Interviewer: Which surface does this nanobody cover on its target, a bacterial polymerase beta nucleotidyltransferase domain-containing protein?

The target sequence is: MESLITKEKIQEIADKIAKAYKPKKIILFGSWAWGKPNKNSDADLFIIKDENKSQIEMMREVDRILCDRDIPVDILVYKPEQLEKRKTLGDPFILKIINSGKVLYEY

The starting nanobody is: QVQLQESGGGLVQPGGSLRLSCAASGTSFRLVDVGWYRQAPGKERELVASILGKSHIYYAESVEGRFTISRDNVKNTLYLQMNSLKPEDTAMYYCRDRITDSWGQGTQVTVSS

Folding the sequences together gives this model.
């Protein structure tokens, strides 16, 4: 039986990340946060983590934590300083995530 | 380290089309937060189009409807299809991986009659 994407399932994914990885913040964005999601819509998670690792290594770590996930998820991990640089440059999509996304976890 | 190499630039008449390619290579590589930028002589480098995550695409207003960004994660290649080219599109075009803050060397696009 195919698993259904729900906001409750998305929150469970965020809680798993929070427990295993302890990021500063997890923000839901995209259609599940501000649009009309459908069966093909990923759950879009924007994660802020202050860690002395490359961005690619951090994204791989979250992918490992979620290796048994049963819903499609799109994971982005940013360091706080990277986020500030993008905000200062006026990156319109980053600003939309910050201003209109749904905070699922905050340390 | 990601290494990026653009190609596909050239001289074209107004109204013409070009397809830019950006081949990506390196260890630990994914095209997750990528974009095309351009820089005309005497101007600052500007964002033209980008992809964030699996499906979130941005276009600058000056190119929306004329340019299409896409990628092929099997070939590790980022593309920019440029249609209805105008003289003001003349610039050096760069691809960028915004995760690693890596830039290619650029490819020249010149739109002139």
């Amino acid at each position: 039986m195919e698993s259904l994407i729900t906001k409750e399932k998305i929150q469970e994914i965020a809680d798993k990340i929070a427990k295993a990885y302890k990021p500063k913040k997890i923000i839901l964005f995209g259609s599940w946060a501000w649009g009309k999601p459908n069966k093909n819509s990923d759950a879009d998670l924007f994660i802020i983590k202050d860690e002395n690792k490359s961005q690619i290594e951090m994204m791989r770590e979250v992918d490992r934590i979620l290796c048994d996930r049963d819903i499609p998820v799109d994971i982005l991990v940013y360091k706080p300083e990277q986020l500030e640089k993008r905000k200062t440059l006026g990156d319109p999509f980053i600003l939309k995530i910050i201003n209109s996304g749904k905070v699922l976890y905050e340390y | 380290q990601v290494q990026l190499q653009e190609s596909g630039g050239g001289l074209v008449q107004p109204g013409g089309s070009l397809r830019l390619s950006c081949a990506a290579s390196g260890t630990s590589f994914r095209l997750v937060d990528v974009g095309w930028y351009r820089q005309a002589p005497g101007k600052e480098r500007e964002l033209v189009a980008s992809i964030l995550g699996k499906s979130h695409i941005y276009y600058a207003e000056s190119v929306e409807g004329r340019f299409t960004i896409s990628r092929d994660n099997v070939k590790n290649t980022l593309y920019l299809q440029m249609n209805s080219l105008k003289p003001e599109d003349t610039a050096m075009y760069y691809c960028r991986d915004r995760i690693t803050d890596s830039w290619g060397q650029g490819t020249q696009v010149t739109v002139s009659s």

Designer: Numbering each chain sequentially, it covers the target's acidic D42, D44 and D74, a hydrophobic patch around L76 and F93, and helical surfaces bearing Q55, M59, K85 and R86. All structures and binding outcomes here are computed predictions, not measurements.

Interviewer: What happens with F29K+R98V, in the nanobody's CDR1 and CDR3?

Designer: Predicted binding is reduced. Binder F29 has no stable contact, while R98 pairs with target D91 despite lying near the positive R86. Valine cannot form that salt bridge, but the variant has no reliable pose, so the cause is uncertain.

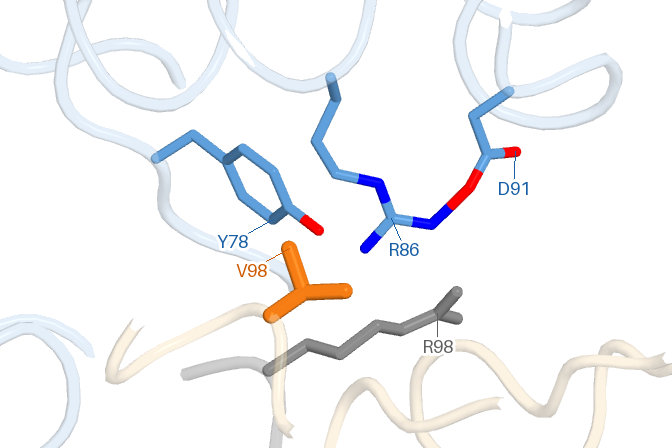
R98V near target Y78, R86 and D91, with the old side chain gray, the new one orange and target residues blue. Here and below, any dashes link polar atoms that lie close in one sampled model; only those that persist from model to model count as bonds in the text.

Interviewer: And L52Y+R98L, in CDR2 and CDR3?

Designer: It is a far better predicted binder and becomes the best design so far. Binder L52 rests on target L76 and F93; tyrosine keeps F93 and adds packing and a hydrogen bond with D91. Leucine at 98 makes little contact but removes a positive charge beside target R86. Either change may help, even though salt bridges are lost.

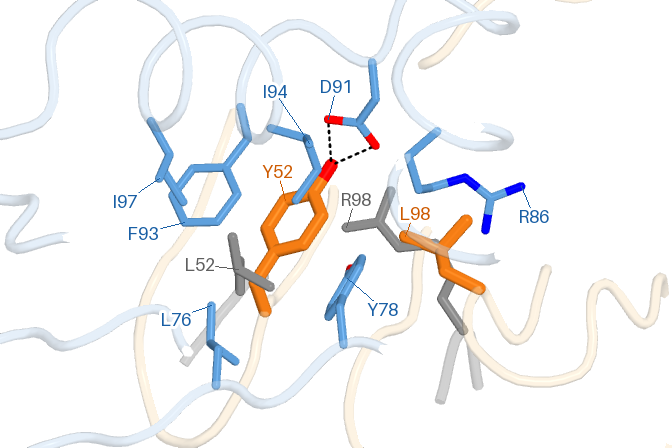
L52Y+R98L near target L76, R86, D91 and F93.

Interviewer: What about S55G+Y58R, both in CDR2?

Designer: This is predicted to weaken binding sharply. Binder S55 only grazes target D74, whereas Y58 lies against P92. Aromatic rings suit proline, so losing one may matter, but no dependable pose emerges to check.

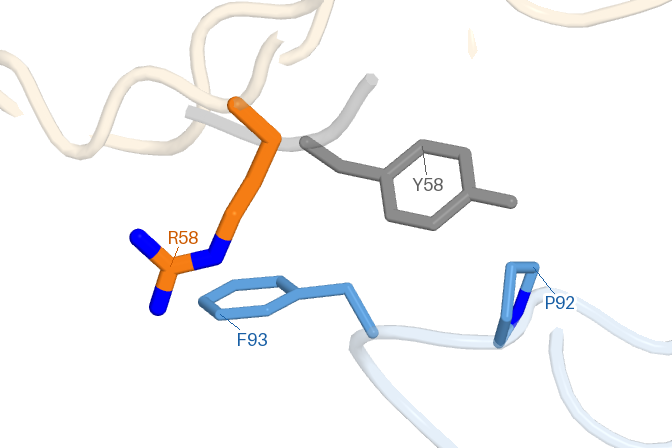
Y58R near target P92 and F93.

Interviewer: How does Y52W+K54L fare in that loop?

Designer: Predicted binding is greatly reduced, and the placement is again uncertain. Binder K54 hardly meets target D74. Tryptophan is bulkier than Y52 and lacks its hydroxyl, which may spoil the fit against target D91.

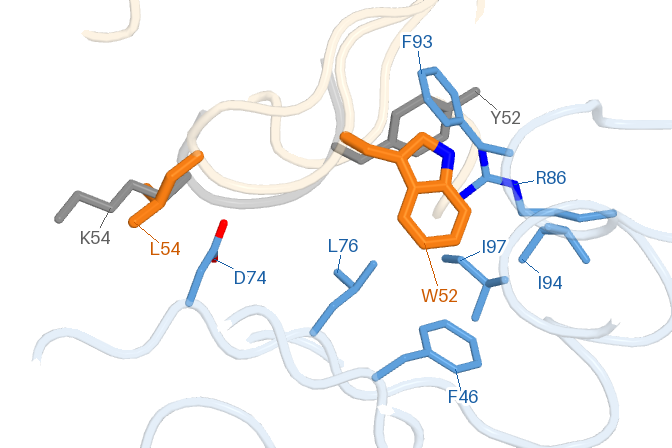
Y52W+K54L near target D74, L76 and F93.

Interviewer: And Y52M+Y58L+R96M?

Designer: It is a much poorer predicted binder, with no trustworthy pose. Removing binder R96's charge near target R86 might ease repulsion, but the rings that cover target D91, P92 and F93 go too.

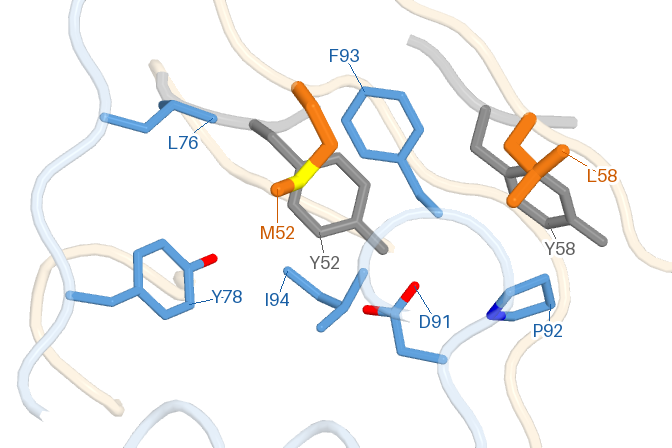
Y52M+Y58L near target D91, P92 and F93.

Interviewer: What does V32I+S55R+I99Y do, with a mutation in each CDR?

Designer: It is predicted to strengthen binding, and all three mutations carry forward. The larger I32 extends from target I56 to Q55 and M59. Binder R55 forms a salt bridge with target D42, which serine cannot. Binder Y99 keeps isoleucine's contact with target Q55, adds Y78 and Q82, and hydrogen-bonds to K79's backbone. Their separate contributions are unknown.

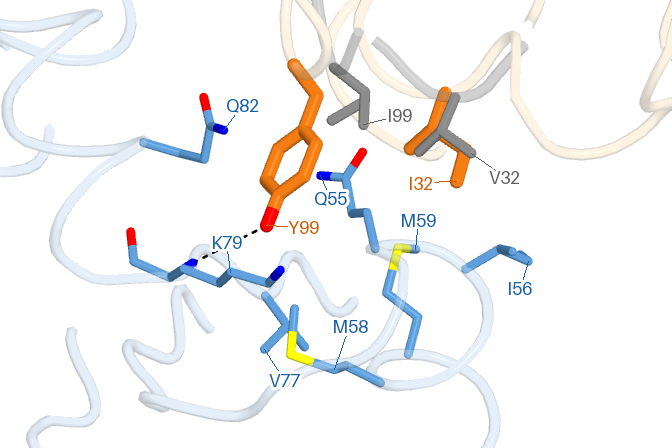
V32I+I99Y near target Q55, I56, M59, K79 and Q82.

Interviewer: From there, what about F29Y+D33A in CDR1?

Designer: Predicted binding is much reduced. Binder position 29 goes from no stable contact to brushing target R60. Binder D33 hydrogen-bonds to target Q55 and Y78, which alanine's methyl cannot do, and neighboring I32 loses packing too. That loss seems the likelier cause.

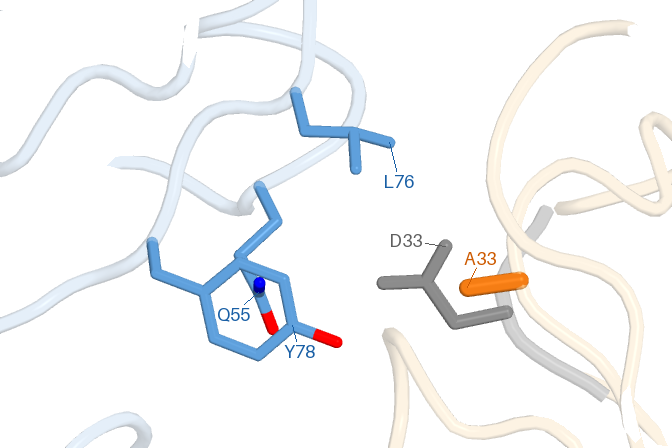
D33A near target Q55, L76 and Y78.

Interviewer: And K54D+R55G?

Designer: The pair is predicted to weaken binding greatly. Binder K54 lies against target D74; aspartate touches more residues but brings negative charge near D44. Glycine gives up the bridge to target D42, and binder H56 loses its hydrogen bond to D44. This acidic patch probably prefers a positive loop.

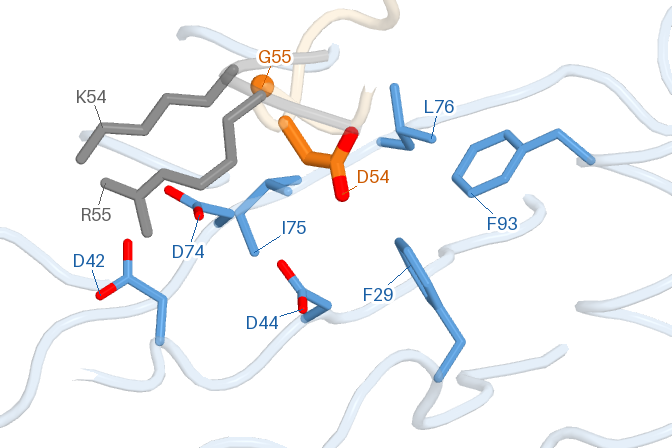
K54D+R55G near target D42, D44 and D74.

Interviewer: How about Y52L+R55D?

Designer: Against the best design so far, it is a far poorer predicted binder. Leucine touches target L76 and F93 but loses tyrosine's hydrogen bond to D91. Binder 55 trades attraction to target D42 for likely repulsion from D74.

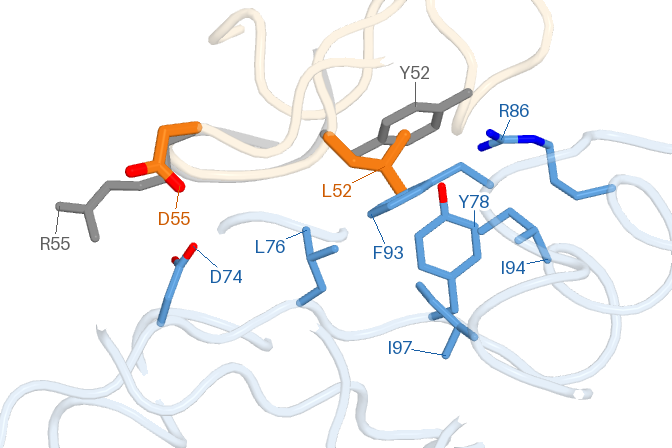
Y52L+R55D near target D74, L76 and F93.

Interviewer: What if I32V+L98R+Y99I restores those starting residues?

Designer: Predicted binding falls steeply. Valine keeps target M59 but loses Q55 and I56, and isoleucine loses Y78 and the bond to K79. Arginine, replacing leucine against target R86, bonds to its backbone but puts like charges together. Reduced packing and repulsion may both contribute.

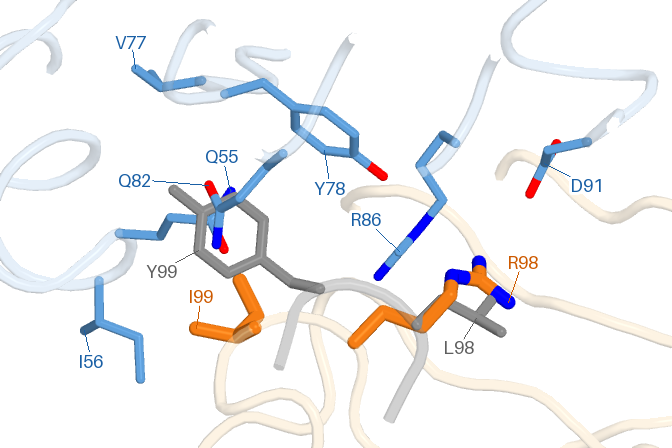
L98R+Y99I near target Q55, Y78, Q82 and R86.

Interviewer: And L98E+Y99W in CDR3?

Designer: This variant is a poorer predicted binder. Glutamate adds a salt bridge with target R86, and tryptophan spreads beyond tyrosine's footprint to S54 and M58. However, the framework contacts of binder Y37 with target R86 and binder L47 with target P92 disappear, perhaps outweighing those gains.

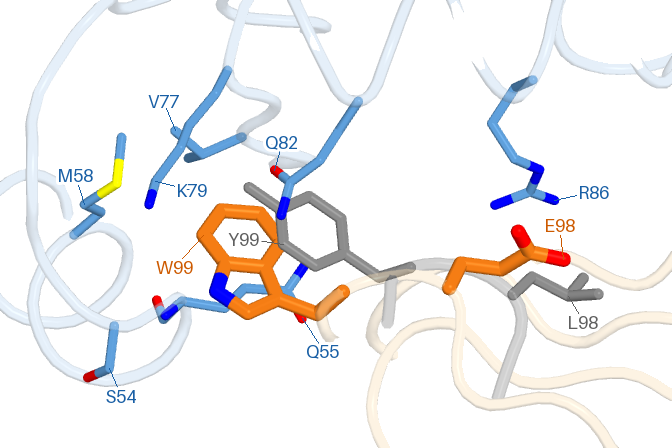
L98E+Y99W near target S54, Q55, M58 and R86.

Interviewer: What comes of V34A+R96W, in CDR1 and CDR3?

Designer: Predicted binding is improved, making this the best design so far. Binder 34 has no stable target contact either way. Tryptophan replaces a positive charge near target R86 with a broad ring lying against it, a plausible gain, though V34A could act indirectly. Binder Y52 also reaches target L76 and I94, while Y99 loses Y78 and K79.

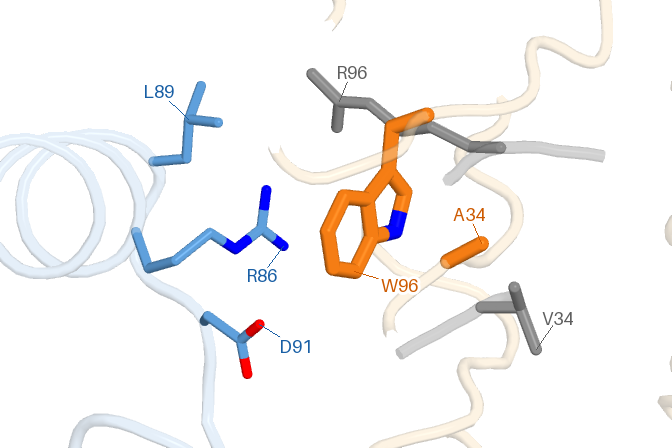
V34A+R96W near target R86, L89 and D91.

Interviewer: On that background, what about Y52L+W96R+L98R?

Designer: It is predicted to weaken binding substantially, and the pose shifts. Binder 52 loses target D91 and I94, and binder 96 leaves R86. Binder L98, by now touching target Q55, Y78, Q82 and R86, becomes an arginine that bridges to D91 but crowds R86 with like charge.

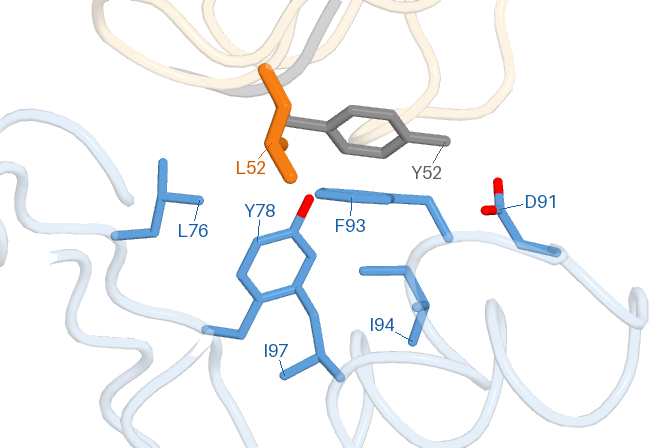
Y52L near target L76, D91, F93 and I94.

Interviewer: And W96R+Y99I?

Designer: Predicted binding is sharply reduced. Ring packing on target R86 gives way to likely repulsion. Isoleucine touches target Q55 but lacks the hydrogen bond that Y99 now makes to its backbone, and binder L98 loses much of its packing.

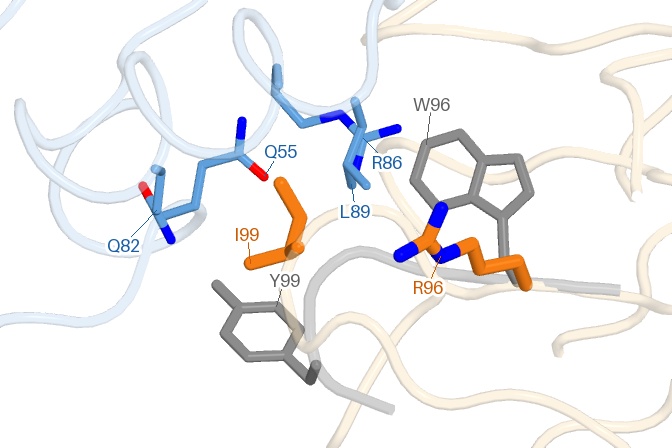
W96R+Y99I near target Q55, Q82 and R86, with the old binder laid onto the new pose.

Interviewer: How does Y52L+H56W do?

Designer: It is a much poorer predicted binder. Leucine loses target L76 and D91. Binder H56 sits against target F29 and F93 while hydrogen-bonding to D44 and D74; tryptophan packs more widely but makes neither bond. Bulk may be a poor substitute for polar partners here.

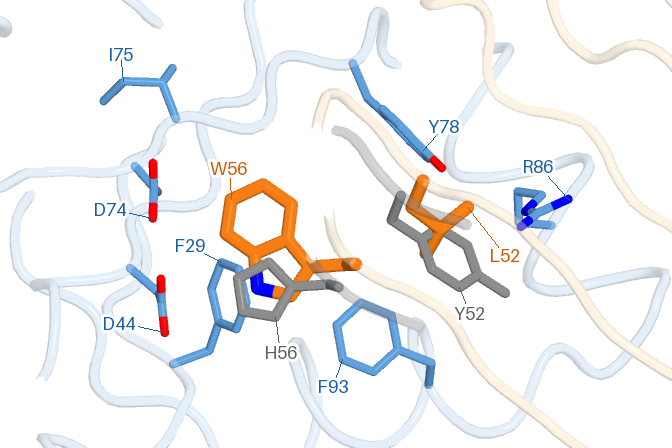
Y52L+H56W near target F29, D44, D74 and F93.

Interviewer: What about I32V+W96R+Y99L?

Designer: These are predicted to weaken binding markedly. Valine no longer reaches target M59, arginine returns positive charge beside R86, and leucine touches Q55 and Y78 without tyrosine's hydrogen bond. Binder D101 gains a bridge to target R86, apparently too little to compensate.

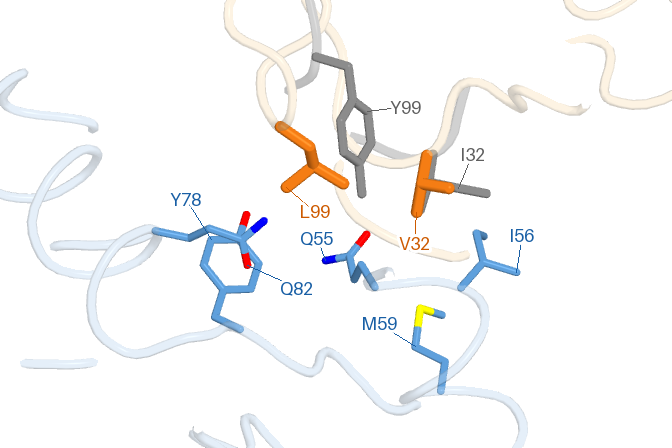
I32V+Y99L near target Q55, M59 and Y78, with the old binder laid onto the new pose.

Interviewer: And Y52Q+Y58N+D101P?

Designer: Predicted binding drops a long way. Glutamine preserves the hydrogen bond to target D91 but packs less broadly than tyrosine. Asparagine loses target P92, and proline forfeits binder D101's salt bridge with K85. Keeping the D91 bond does not rescue this combination.

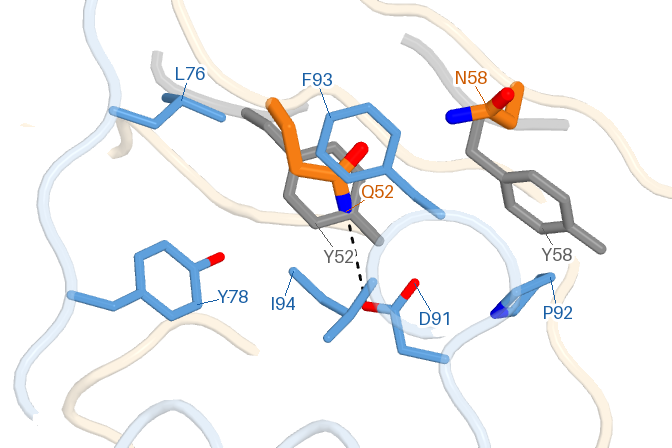
Y52Q+Y58N near target D91, P92 and F93.

Interviewer: What does R55F+Y99F+D101I do?

Designer: It is a poorer predicted binder. Binder R55 by now pairs with target D42, D44 and D74, acids that phenylalanine cannot complement. Binder F99 loses the bond to target Q55, and I101 the bridge to K85. These hydrophobic replacements make little contact in return.

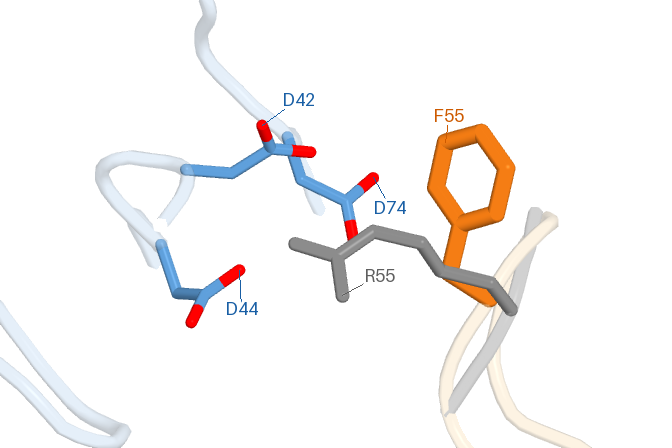
R55F near target D42, D44 and D74.

Interviewer: And I32S+D33Q+Y52N?

Designer: Predicted binding is greatly reduced, with a shifted pose. Serine gives up isoleucine's packing on target Q55, I56 and M59. Glutamine still bonds to target Y78 but swaps Q55 for D91, and asparagine keeps only F93 from tyrosine's patch. Shrinking those two packing residues plausibly loosens the fit.

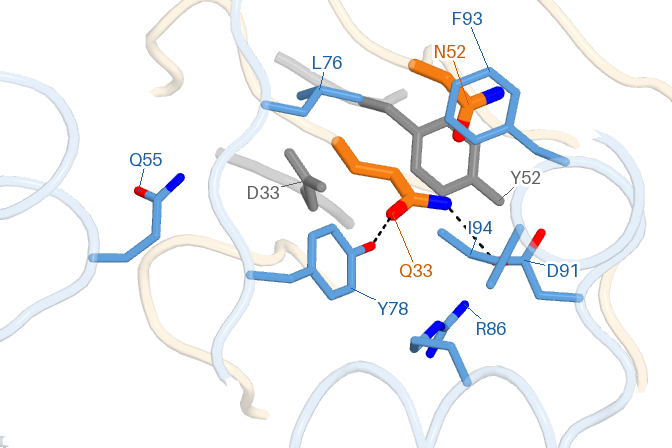
D33Q+Y52N near target Q55, Y78, D91 and F93.

Interviewer: Which design comes out best overall?

Designer: The one carrying V32I+V34A+L52Y+S55R+R96W+R98L+I99Y. It is a far better predicted binder than the start, with a confidently modeled interface.

Its sequence is: QVQLQESGGGLVQPGGSLRLSCAASGTSFRLIDAGWYRQAPGKERELVASIYGKRHIYYAESVEGRFTISRDNVKNTLYLQMNSLKPEDTAMYYCWDLYTDSWGQGTQVTVSS

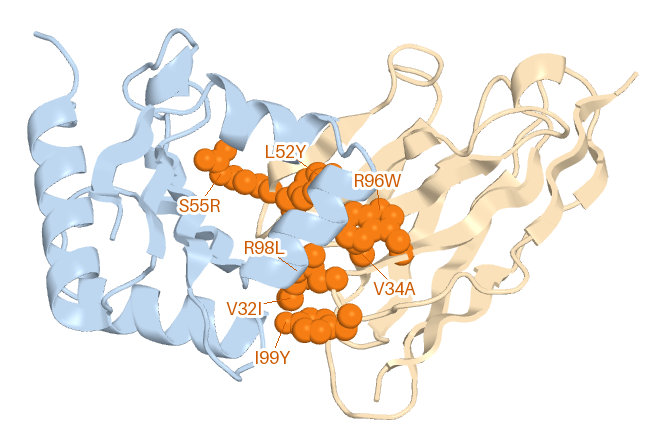
The final complex, with the target pale blue, the binder pale orange and side chains that differ from the start as orange spheres.

Interviewer: So what does this target want from a binder?

Designer: Since the mutations come in groups, single positions remain inferences. In CDR2, the predictions favor Y52, combining a ring for the target's hydrophobic patch with a hydrogen bond to D91; positive R55 and polar H56 facing the target's acids; and aromatic Y58 over target P92. In CDR1, they favor hydrophobic I32 against target I56 and M59, and D33 bonding to target Q55 and Y78. In CDR3, they favor uncharged W96 and L98 against target R86, Y99 bonding near target Q55, and acidic D101 opposite target K85, supported by framework Y37 and L47.

They disfavor negative charge facing the acidic patch, arginine beside target R86, and extra bulk that costs existing hydrogen bonds.